The target is an LprI-like N-terminal domain-containing protein from Pseudomonadota, named for its resemblance to the lysozyme inhibitor LprI. Its sequence, possibly a single domain, is: MKSLPPALALLAIATLAQAQEPTYNPAYAACMDKAGGVTAGMIDCIGTELATQDRRLNAAYRTLGQNLTPERRQRLQRTQRLWLQYRDANCDFYADPDGGSLARVAANECVLRETTERAAELERLR

The binder is an antibody Fv that starts as: VH: EVQLVQSGAEVKKPGSSVKVSCKASGYPIISSDMHWVRQAPGQGLEWIGEIDGVDGSTKYNQKFKDRATLTVDKSTSTAYMELSSLRSEDTAVYYCARSYPLADERFFDVWGQGTLVTVSS VL: DIQMTQSPSSVSASVGDRVTITCKASQSIDDDLAWYQQKPGKSPKLLIYKQDNLQSGVPSRFSDSGSGTDFTLTISSLQPEDFATYFCQQLYSPPATFGGGTKVEIK

The predicted pose of the binder on its target:
């Protein structure tokens, strides 16, 4: 949700342009703290939470599609395939080869964030 | 560019095991499912199984359930297929292939280059 | 398991010919079918999935038709690069199963 003109942007963009932050299970933050910056552990934490958000996304996708005509369901399927391709490319951009293990963590966190945000978006489209 | 790059050809004796790797690049491996398919010389394609890149859960073709093991290392973006108790009829090219985890869809949009496994005495 | 029966097993054709390949499923699979092209020594390449969804970069001379149990891949005007083996695959239920393949050869 973005609603402010740029002329007043220095103060207002920070308050109005703020993306909805994803809501993760409390166990996610605890898992990340326990990983202590270790790449493999952090990626495991991301994967665990992503399993939840992926199920949420699939449920939202199925619910949205249930009452669509066949033609509109096909359009939803194509739109979702385009979104998946976007997520691939966008999250791979975070995997900067010069960024080391942090870039790999950032790429995986990107998948989690994008999936969680898409699930919320589809839930709103009912 | 999305790519799947597999480990090199292997020659194995009957009764042994083989482990084939498949490294994903151009996308995070946790974003999709990985499938393994084989092709014996001059033959058609045969699905071995799939592994969910997100949670590591597996599903196997019943023919391979007791001999195949699929794993994924999310930190290296690499999937693995291990086939044990090898026989001469396991001689084939083994492919990894990915699919997106949409609820009703299982098509393979990207394939690895294949790994020839030859089983002979 | 859903059996996929593909015919013919081979076809000899000339550049410019229309080529038709059929695939029959042992039970209804709705429109949950994909077609692959495989050239010698290469991995399969996705052509079409779920009726009329061409994979990016696939020429429009490739089309498919059918639903339920009977499916057809058509190459409207065969080009030199189209000499390959073609496979159908059902997407309806695990295990994924493939047709036996159709080799398209130069006449």
């Amino acid at each position: 949700m973005k609603s402010l003109p740029p002329a007043l942007a220095l103060l207002a963009i920070a308050t109005l342009a703020q993306a909805q932050e994803p809501t993760y299970n409390p166990a996610y933050a605890a898992c990340m703290d326990k990983a202590g910056g270790v790449t493999a552990g952090m990626i495991d934490c991301i994967g665990t939470e992503l399993a939840t958000q992926d199920r949420r996304l699939n449920a939202a996708y199925r619910t949205l599609g249930q009452n669509l005509t066949p033609e509109r369901r096909q359009r939803l399927q194509r739109t979702q395939r385009l979104w998946l391709q976007y997520r691939d490319a966008n999250c791979d951009f975070y995997a900067d080869p010069d960024g080391g293990s942090l870039a790999r963590v950032a790429a995986n966190e990107c998948v989690l964030r994008e999936t969680t945000e898409r699930a919320a978006e589809l839930e709103r489209l009912r | 560019e999305v790519q799947l790059v597999q480990s090199g050809a292997e020659v194995k004796k009957p009764g042994s095991s083989v482990k084939v790797s498949c490294k994903a690049s151009g996308y995070p491996i946790i974003s999709s499912d990985m499938h393994w398919v084989r092709q014996a010389p001059g033959q058609g394609l045969e699905w071995i199984g799939e592994i969910d890149g997100v949670d590591g859960s597996t599903k196997y073709n019943q023919k391979f359930k007791d001999r195949a093991t699929l794993t994924v290392d999310k930190s290296t973006s690499t999937a693995y297929m291990e086939l044990s108790s090898l026989r001469s009829e396991d001689t084939a090219v083994y492919y990894c292939a990915r699919s997106y985890p949409l609820a009703d869809e299982r098509f393979f949009d990207v394939w690895g280059q294949g790994t020839l496994v030859t089983v002979s005495s | 398991d859903i059996q996929m029966t593909q015919s013919p097993s081979s076809v000899s054709a000339s550049v410019g010919d229309r080529v038709t390949i059929t695939c029959k499923a042992s039970q209804s699979i709705d429109d949950d079918l994909a077609w692959y092209q495989q050239k010698p020594g290469k991995s399969p390449k996705l052509l079409i999935y779920k009726q009329d969804n061409l994979q990016s970069g696939v020429p429009s001379r490739f089309s498919d038709s059918g639903s339920g149990t009977d499916f057809t891949l058509t190459i409207s005007s065969l080009q030199p690069e189209d000499f390959a083996t073609y496979f159908c695959q059902q997407l309806y239920s695990p295990p994924a199963t493939f047709g036996g393949g159709t080799k398209v050869e130069i006449k």

The site is helical, mixing hydrophobic target residues (L50, L84, V111) with charged ones (R62, R81, D88). Numbering is sequential along each chain. All structures and binding effects are computed, not measured.

It is heavy-chain Y27→W that is evaluated first, and the design is predicted to bind about as tightly as the start, which remains the incumbent. Either ring rests against target D88 from CDR-H1, so the larger one seems to add little.

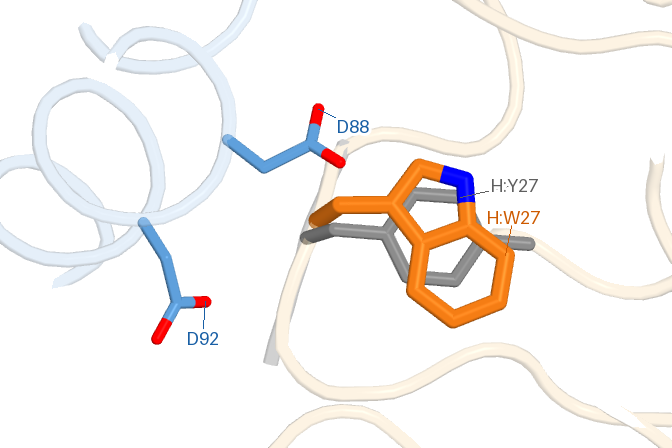
Heavy-chain Y27→W beside target D88 and D92, with the old side chain gray, the new one orange and target residues blue. Dashes in these pictures mark polar contacts in a single prediction; the text follows the consensus of the predictions, so the two can differ.

Carrying light-chain D52→G and Q55→E, the modelled complex appears far more stable than the incumbent, and both changes are kept. Neither CDR-L2 position previously engages the target consistently. Now the glycine backbone hydrogen-bonds to target R78, and the glutamate forms a salt bridge with target R81, as does heavy-chain D109. Acidic partners plausibly suit this arginine, but neither change can be credited alone.

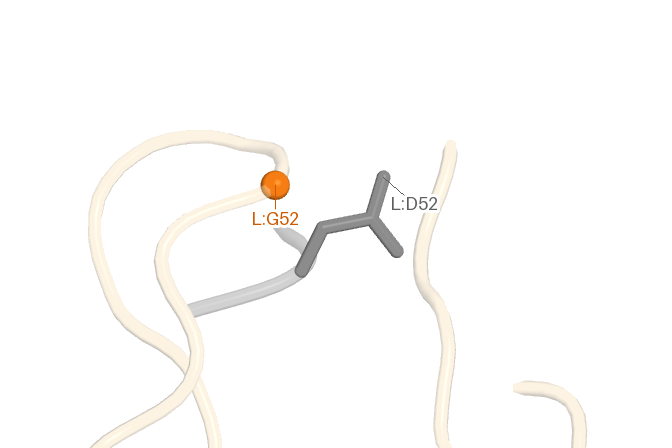
Light-chain D52→G, with no target residue near enough to draw.

Heavy-chain Y100→P: predicted binding deteriorates sharply versus the incumbent. The CDR-H3 tyrosine lies against target L84 and D88 and hydrogen-bonds to the latter, whereas proline only grazes target R81 and L84. Proline lacks the aromatic surface and hydroxyl, and may also constrain the loop.

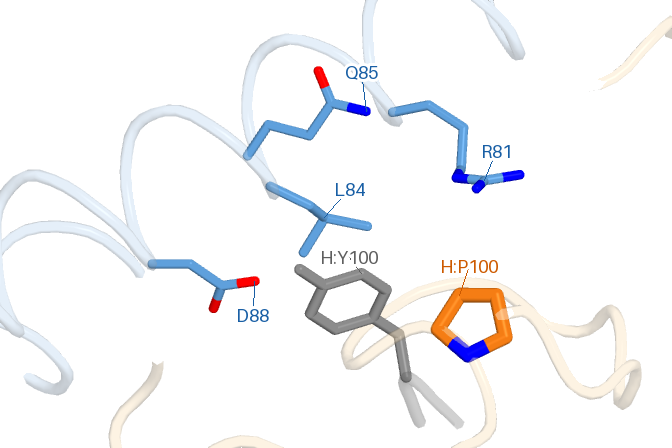
Heavy-chain Y100→P with target R81, L84, Q85 and D88.

The next design tests heavy-chain Y27→G, and is predicted to be a far looser binder than the incumbent. Glycine gives up the ring's contact with target D88 and merely brushes target D92. Heavy-chain I30, V54 and Y100 lose contacts too, suggesting that an aromatic residue here supports the wider interface.

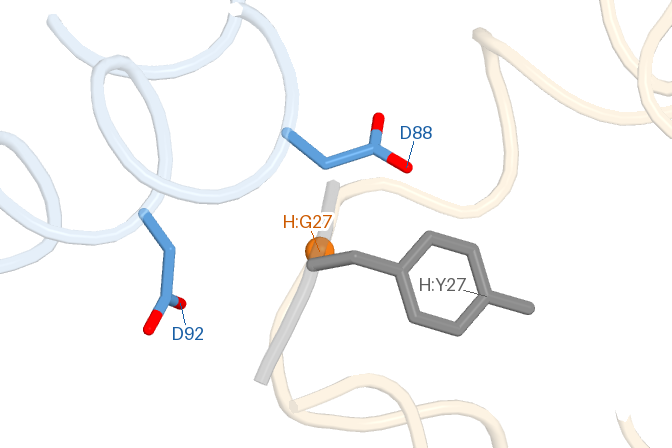
Heavy-chain Y27→G with target D88 and D92.

With heavy-chain Y100→I, the computed complex appears less stable than the incumbent. Isoleucine scarcely reaches target L84 and cannot replace the hydrogen bond to target D88, so hydrophobicity alone seems insufficient.

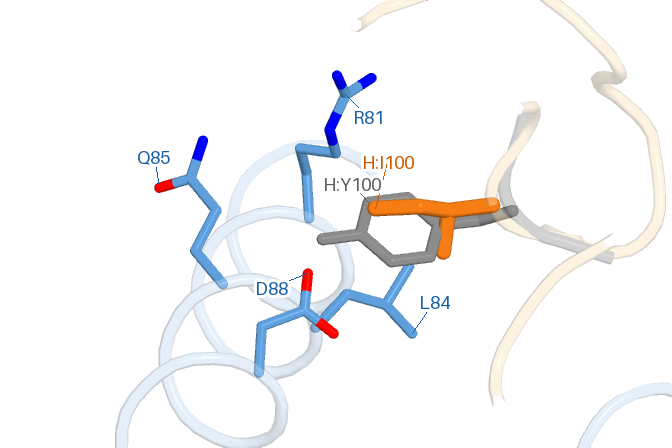
Heavy-chain Y100→I with target R81, L84, Q85 and D88.

Heavy-chain V54→L and F107→S: predicted binding falls far below the incumbent's. In CDR-H2, leucine meets target G47, L50 and A51 just as valine does, while in CDR-H3, serine loses the phenylalanine's contact with target R81. The missing ring is the likelier cause, although the changes are not tested separately.

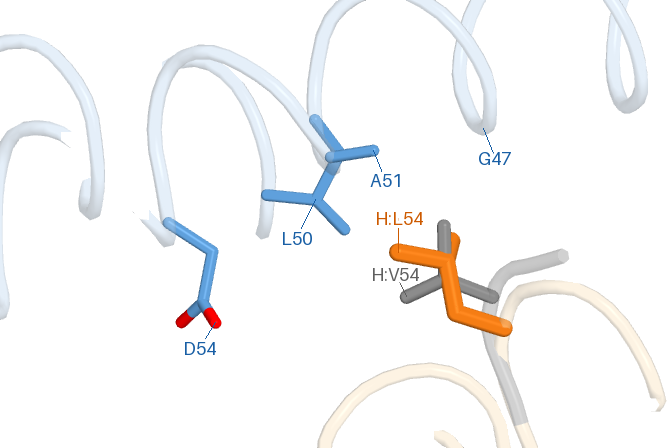
Heavy-chain V54→L with target G47, L50, A51 and D54.

When heavy-chain V54→R is evaluated, the result is a tighter predicted binder, which becomes the incumbent. Arginine preserves the contacts with target G47, L50 and A51 and adds a salt bridge to target D54. Its aliphatic stem apparently does the valine's work while its charged tip reaches the acid bordering this nonpolar patch.

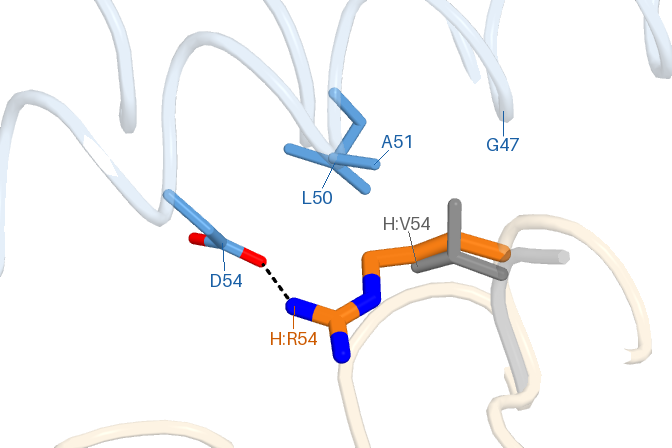
Heavy-chain V54→R with target G47, L50, A51 and D54.

Carrying light-chain A96→T, the modelled complex appears more stable than the incumbent, and the change is retained. Neither residue at this CDR-L3 position holds a lasting contact with the target. Elsewhere some contacts form, such as heavy-chain A103 against target Y61, and others lapse. The effect may be indirect, and the contacts do not clearly explain it.

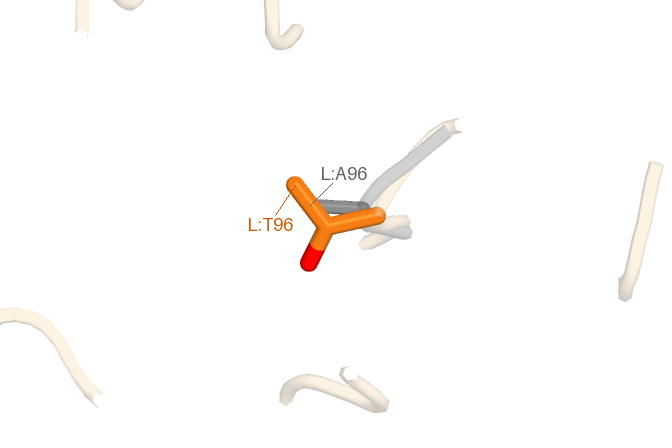
Light-chain A96→T, with no target residue within drawing range.

Heavy-chain P28→F: predicted binding holds about steady, and the incumbent stays. The CDR-H1 proline sits against target C91 and V111, whereas phenylalanine lies across target D92, A95, A107 and N108. One patch seems to be traded for another of similar worth.

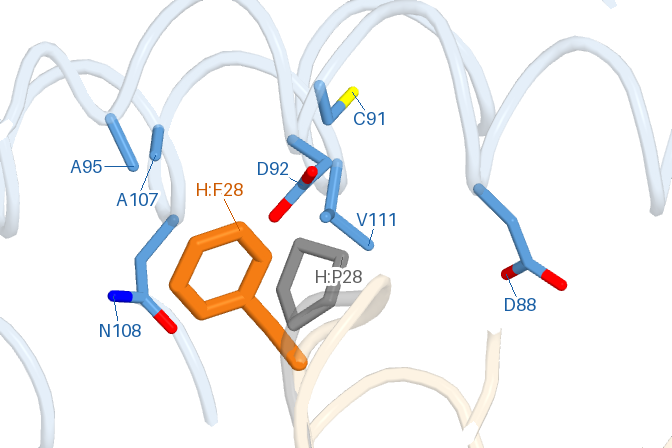
Heavy-chain P28→F with target C91, D92, A95, A107, N108 and V111.

It is heavy-chain Y100→R that is examined next, and the design is expected to bind far more loosely than the incumbent. Arginine still touches target L84, but forfeits the hydrogen bond to target D88 and brings a positive charge near target R81. Repulsion probably compounds the loss of the tyrosine.

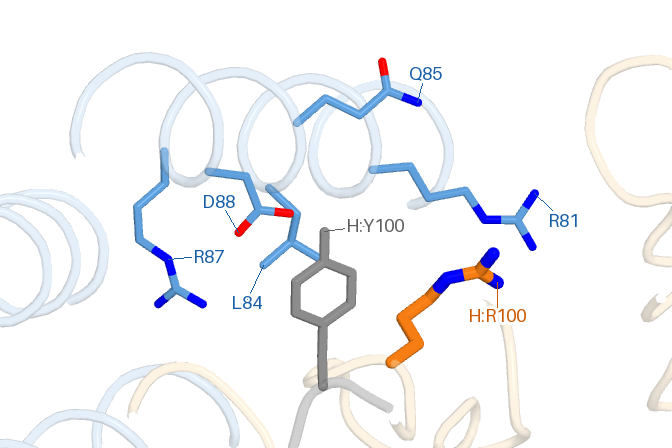
Heavy-chain Y100→R with target R81, L84, R87 and D88.

With heavy-chain G26→Y, the computed complex appears about as stable as the incumbent, and the change is not kept. Both residues only skim target D88 and D92, suggesting that this CDR-H1 position lies at the rim, where bulk is tolerated but unproductive.

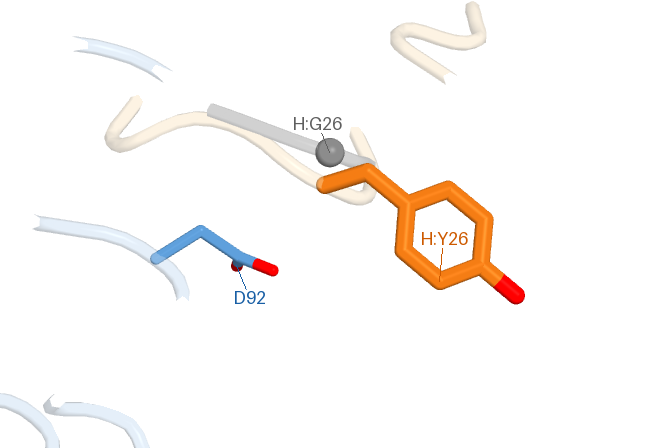
Heavy-chain G26→Y with target D92.

Light-chain K50→L: predicted binding deteriorates versus the incumbent. The CDR-L2 leucine settles against target Q77, which lysine hardly reaches. Among other shifts, however, heavy-chain D104 loses its hydrogen bond and packing with target Y61, so the local gain may come at the expense of CDR-H3.

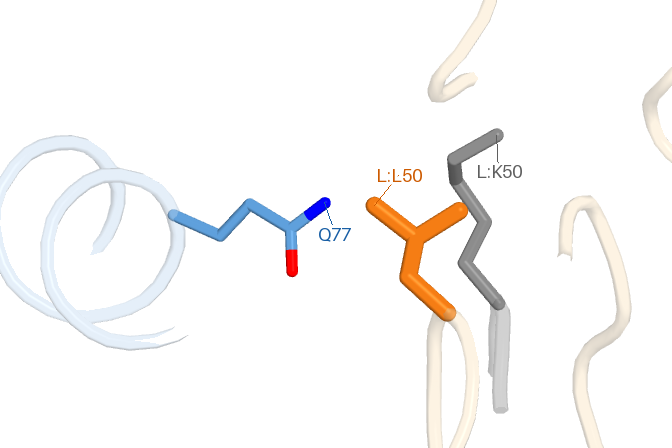
Light-chain K50→L with target Q77.

Evaluating heavy-chain R98→K gives a looser predicted binder than the incumbent. Arginine at the base of CDR-H3 forms a salt bridge with target D88, whereas lysine makes only marginal contact. Since the charge is conserved, the reach and geometry of the guanidinium group probably matter.

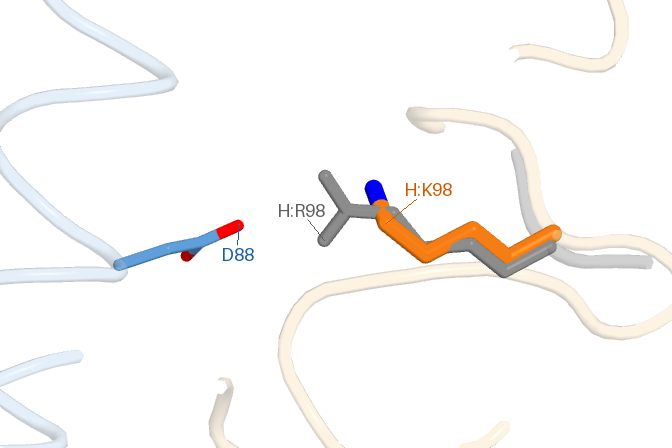
Heavy-chain R98→K with target D88.

Carrying heavy-chain Y100→L, the modelled complex appears far less stable than the incumbent. Leucine leans on target R81 instead of target L84 and D88. Like proline, isoleucine and arginine, it fails to reproduce the tyrosine's combination of packing and hydrogen bonding, a plausible shared cause of their losses.

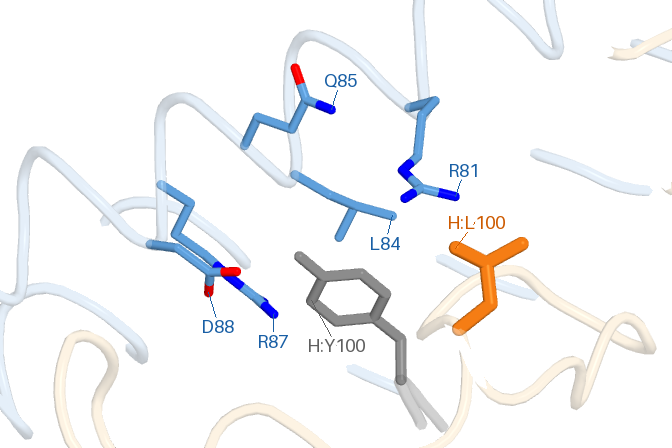
Heavy-chain Y100→L with target R81, L84, R87 and D88.

Heavy-chain Y100→R and D109→Y: predicted binding drops steeply versus the incumbent. The arginine again loses target D88 and approaches the like charge of target R81, while the second CDR-H3 change removes a salt bridge to that same target arginine. Because the first change is very costly alone, the share of the second is unclear.

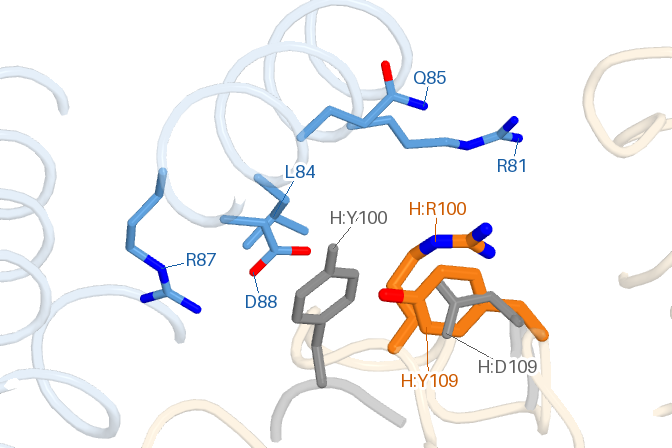
Heavy-chain Y100→R and D109→Y with target R81, L84, R87 and D88.

Heavy-chain A103→F and D109→Q are evaluated together, and the design is predicted to bind about as tightly as the incumbent, which stands. In CDR-H3, alanine touches target Y61 and R62; phenylalanine spreads over target L57, Y61, Q80, W83 and L84, keeping the backbone hydrogen bond to target N58. Glutamine disengages, and target R81 loses its salt bridges to both that position and light-chain E55. Added hydrophobic burial may offset the lost charge pairing.

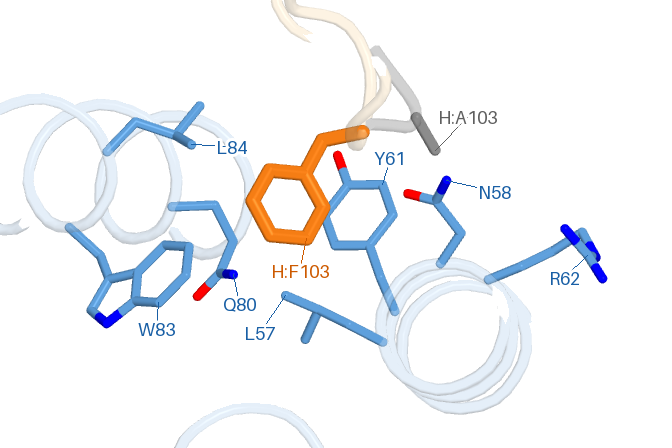
Heavy-chain A103→F with target L57, N58, Y61, R62, Q80, W83 and L84.

With heavy-chain R98→D, the computed complex appears far less stable than the incumbent. The salt bridge to target D88 disappears, and aspartate finds no other partner. Its shortness and negative charge probably explain why it fares worse than lysine.

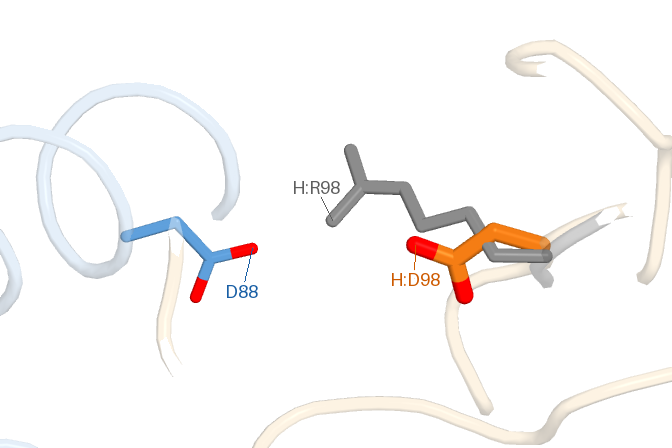
Heavy-chain R98→D with target D88.

The best design overall carries heavy-chain V54→R with light-chain D52→G, Q55→E and A96→T. It is predicted to bind far better than the start, through a confidently modelled interface, and its sequence is: VH: EVQLVQSGAEVKKPGSSVKVSCKASGYPIISSDMHWVRQAPGQGLEWIGEIDGRDGSTKYNQKFKDRATLTVDKSTSTAYMELSSLRSEDTAVYYCARSYPLADERFFDVWGQGTLVTVSS VL: DIQMTQSPSSVSASVGDRVTITCKASQSIDDDLAWYQQKPGKSPKLLIYKQGNLESGVPSRFSDSGSGTDFTLTISSLQPEDFATYFCQQLYSPPTTFGGGTKVEIK

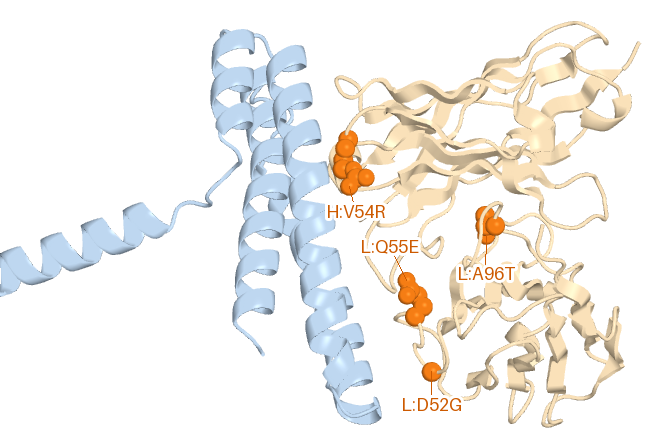
The whole final complex, with the target pale blue, the binder pale orange and side chains that differ from the start as orange spheres.

The predictions favor a binder that surrounds target D88 with a tyrosine at heavy-chain 100, which also covers target L84, an arginine at heavy-chain 98 and an aromatic ring at heavy-chain 27. They favor arginine at heavy-chain 54, spanning the patch around target L50 to reach target D54, and threonine at light-chain 96, for reasons that remain unclear. Acids at light-chain 55 and heavy-chain 109 appear to suit target R81, alongside glycine at light-chain 52, although that evidence comes only from paired changes. Extra bulk at heavy-chain 26, 27 or 28 brings no predicted gain. The changes to avoid are replacing heavy-chain Y100 or R98, even with lysine for the latter, reducing heavy-chain 27 to glycine, placing leucine at light-chain 50, and combining heavy-chain V54→L with F107→S.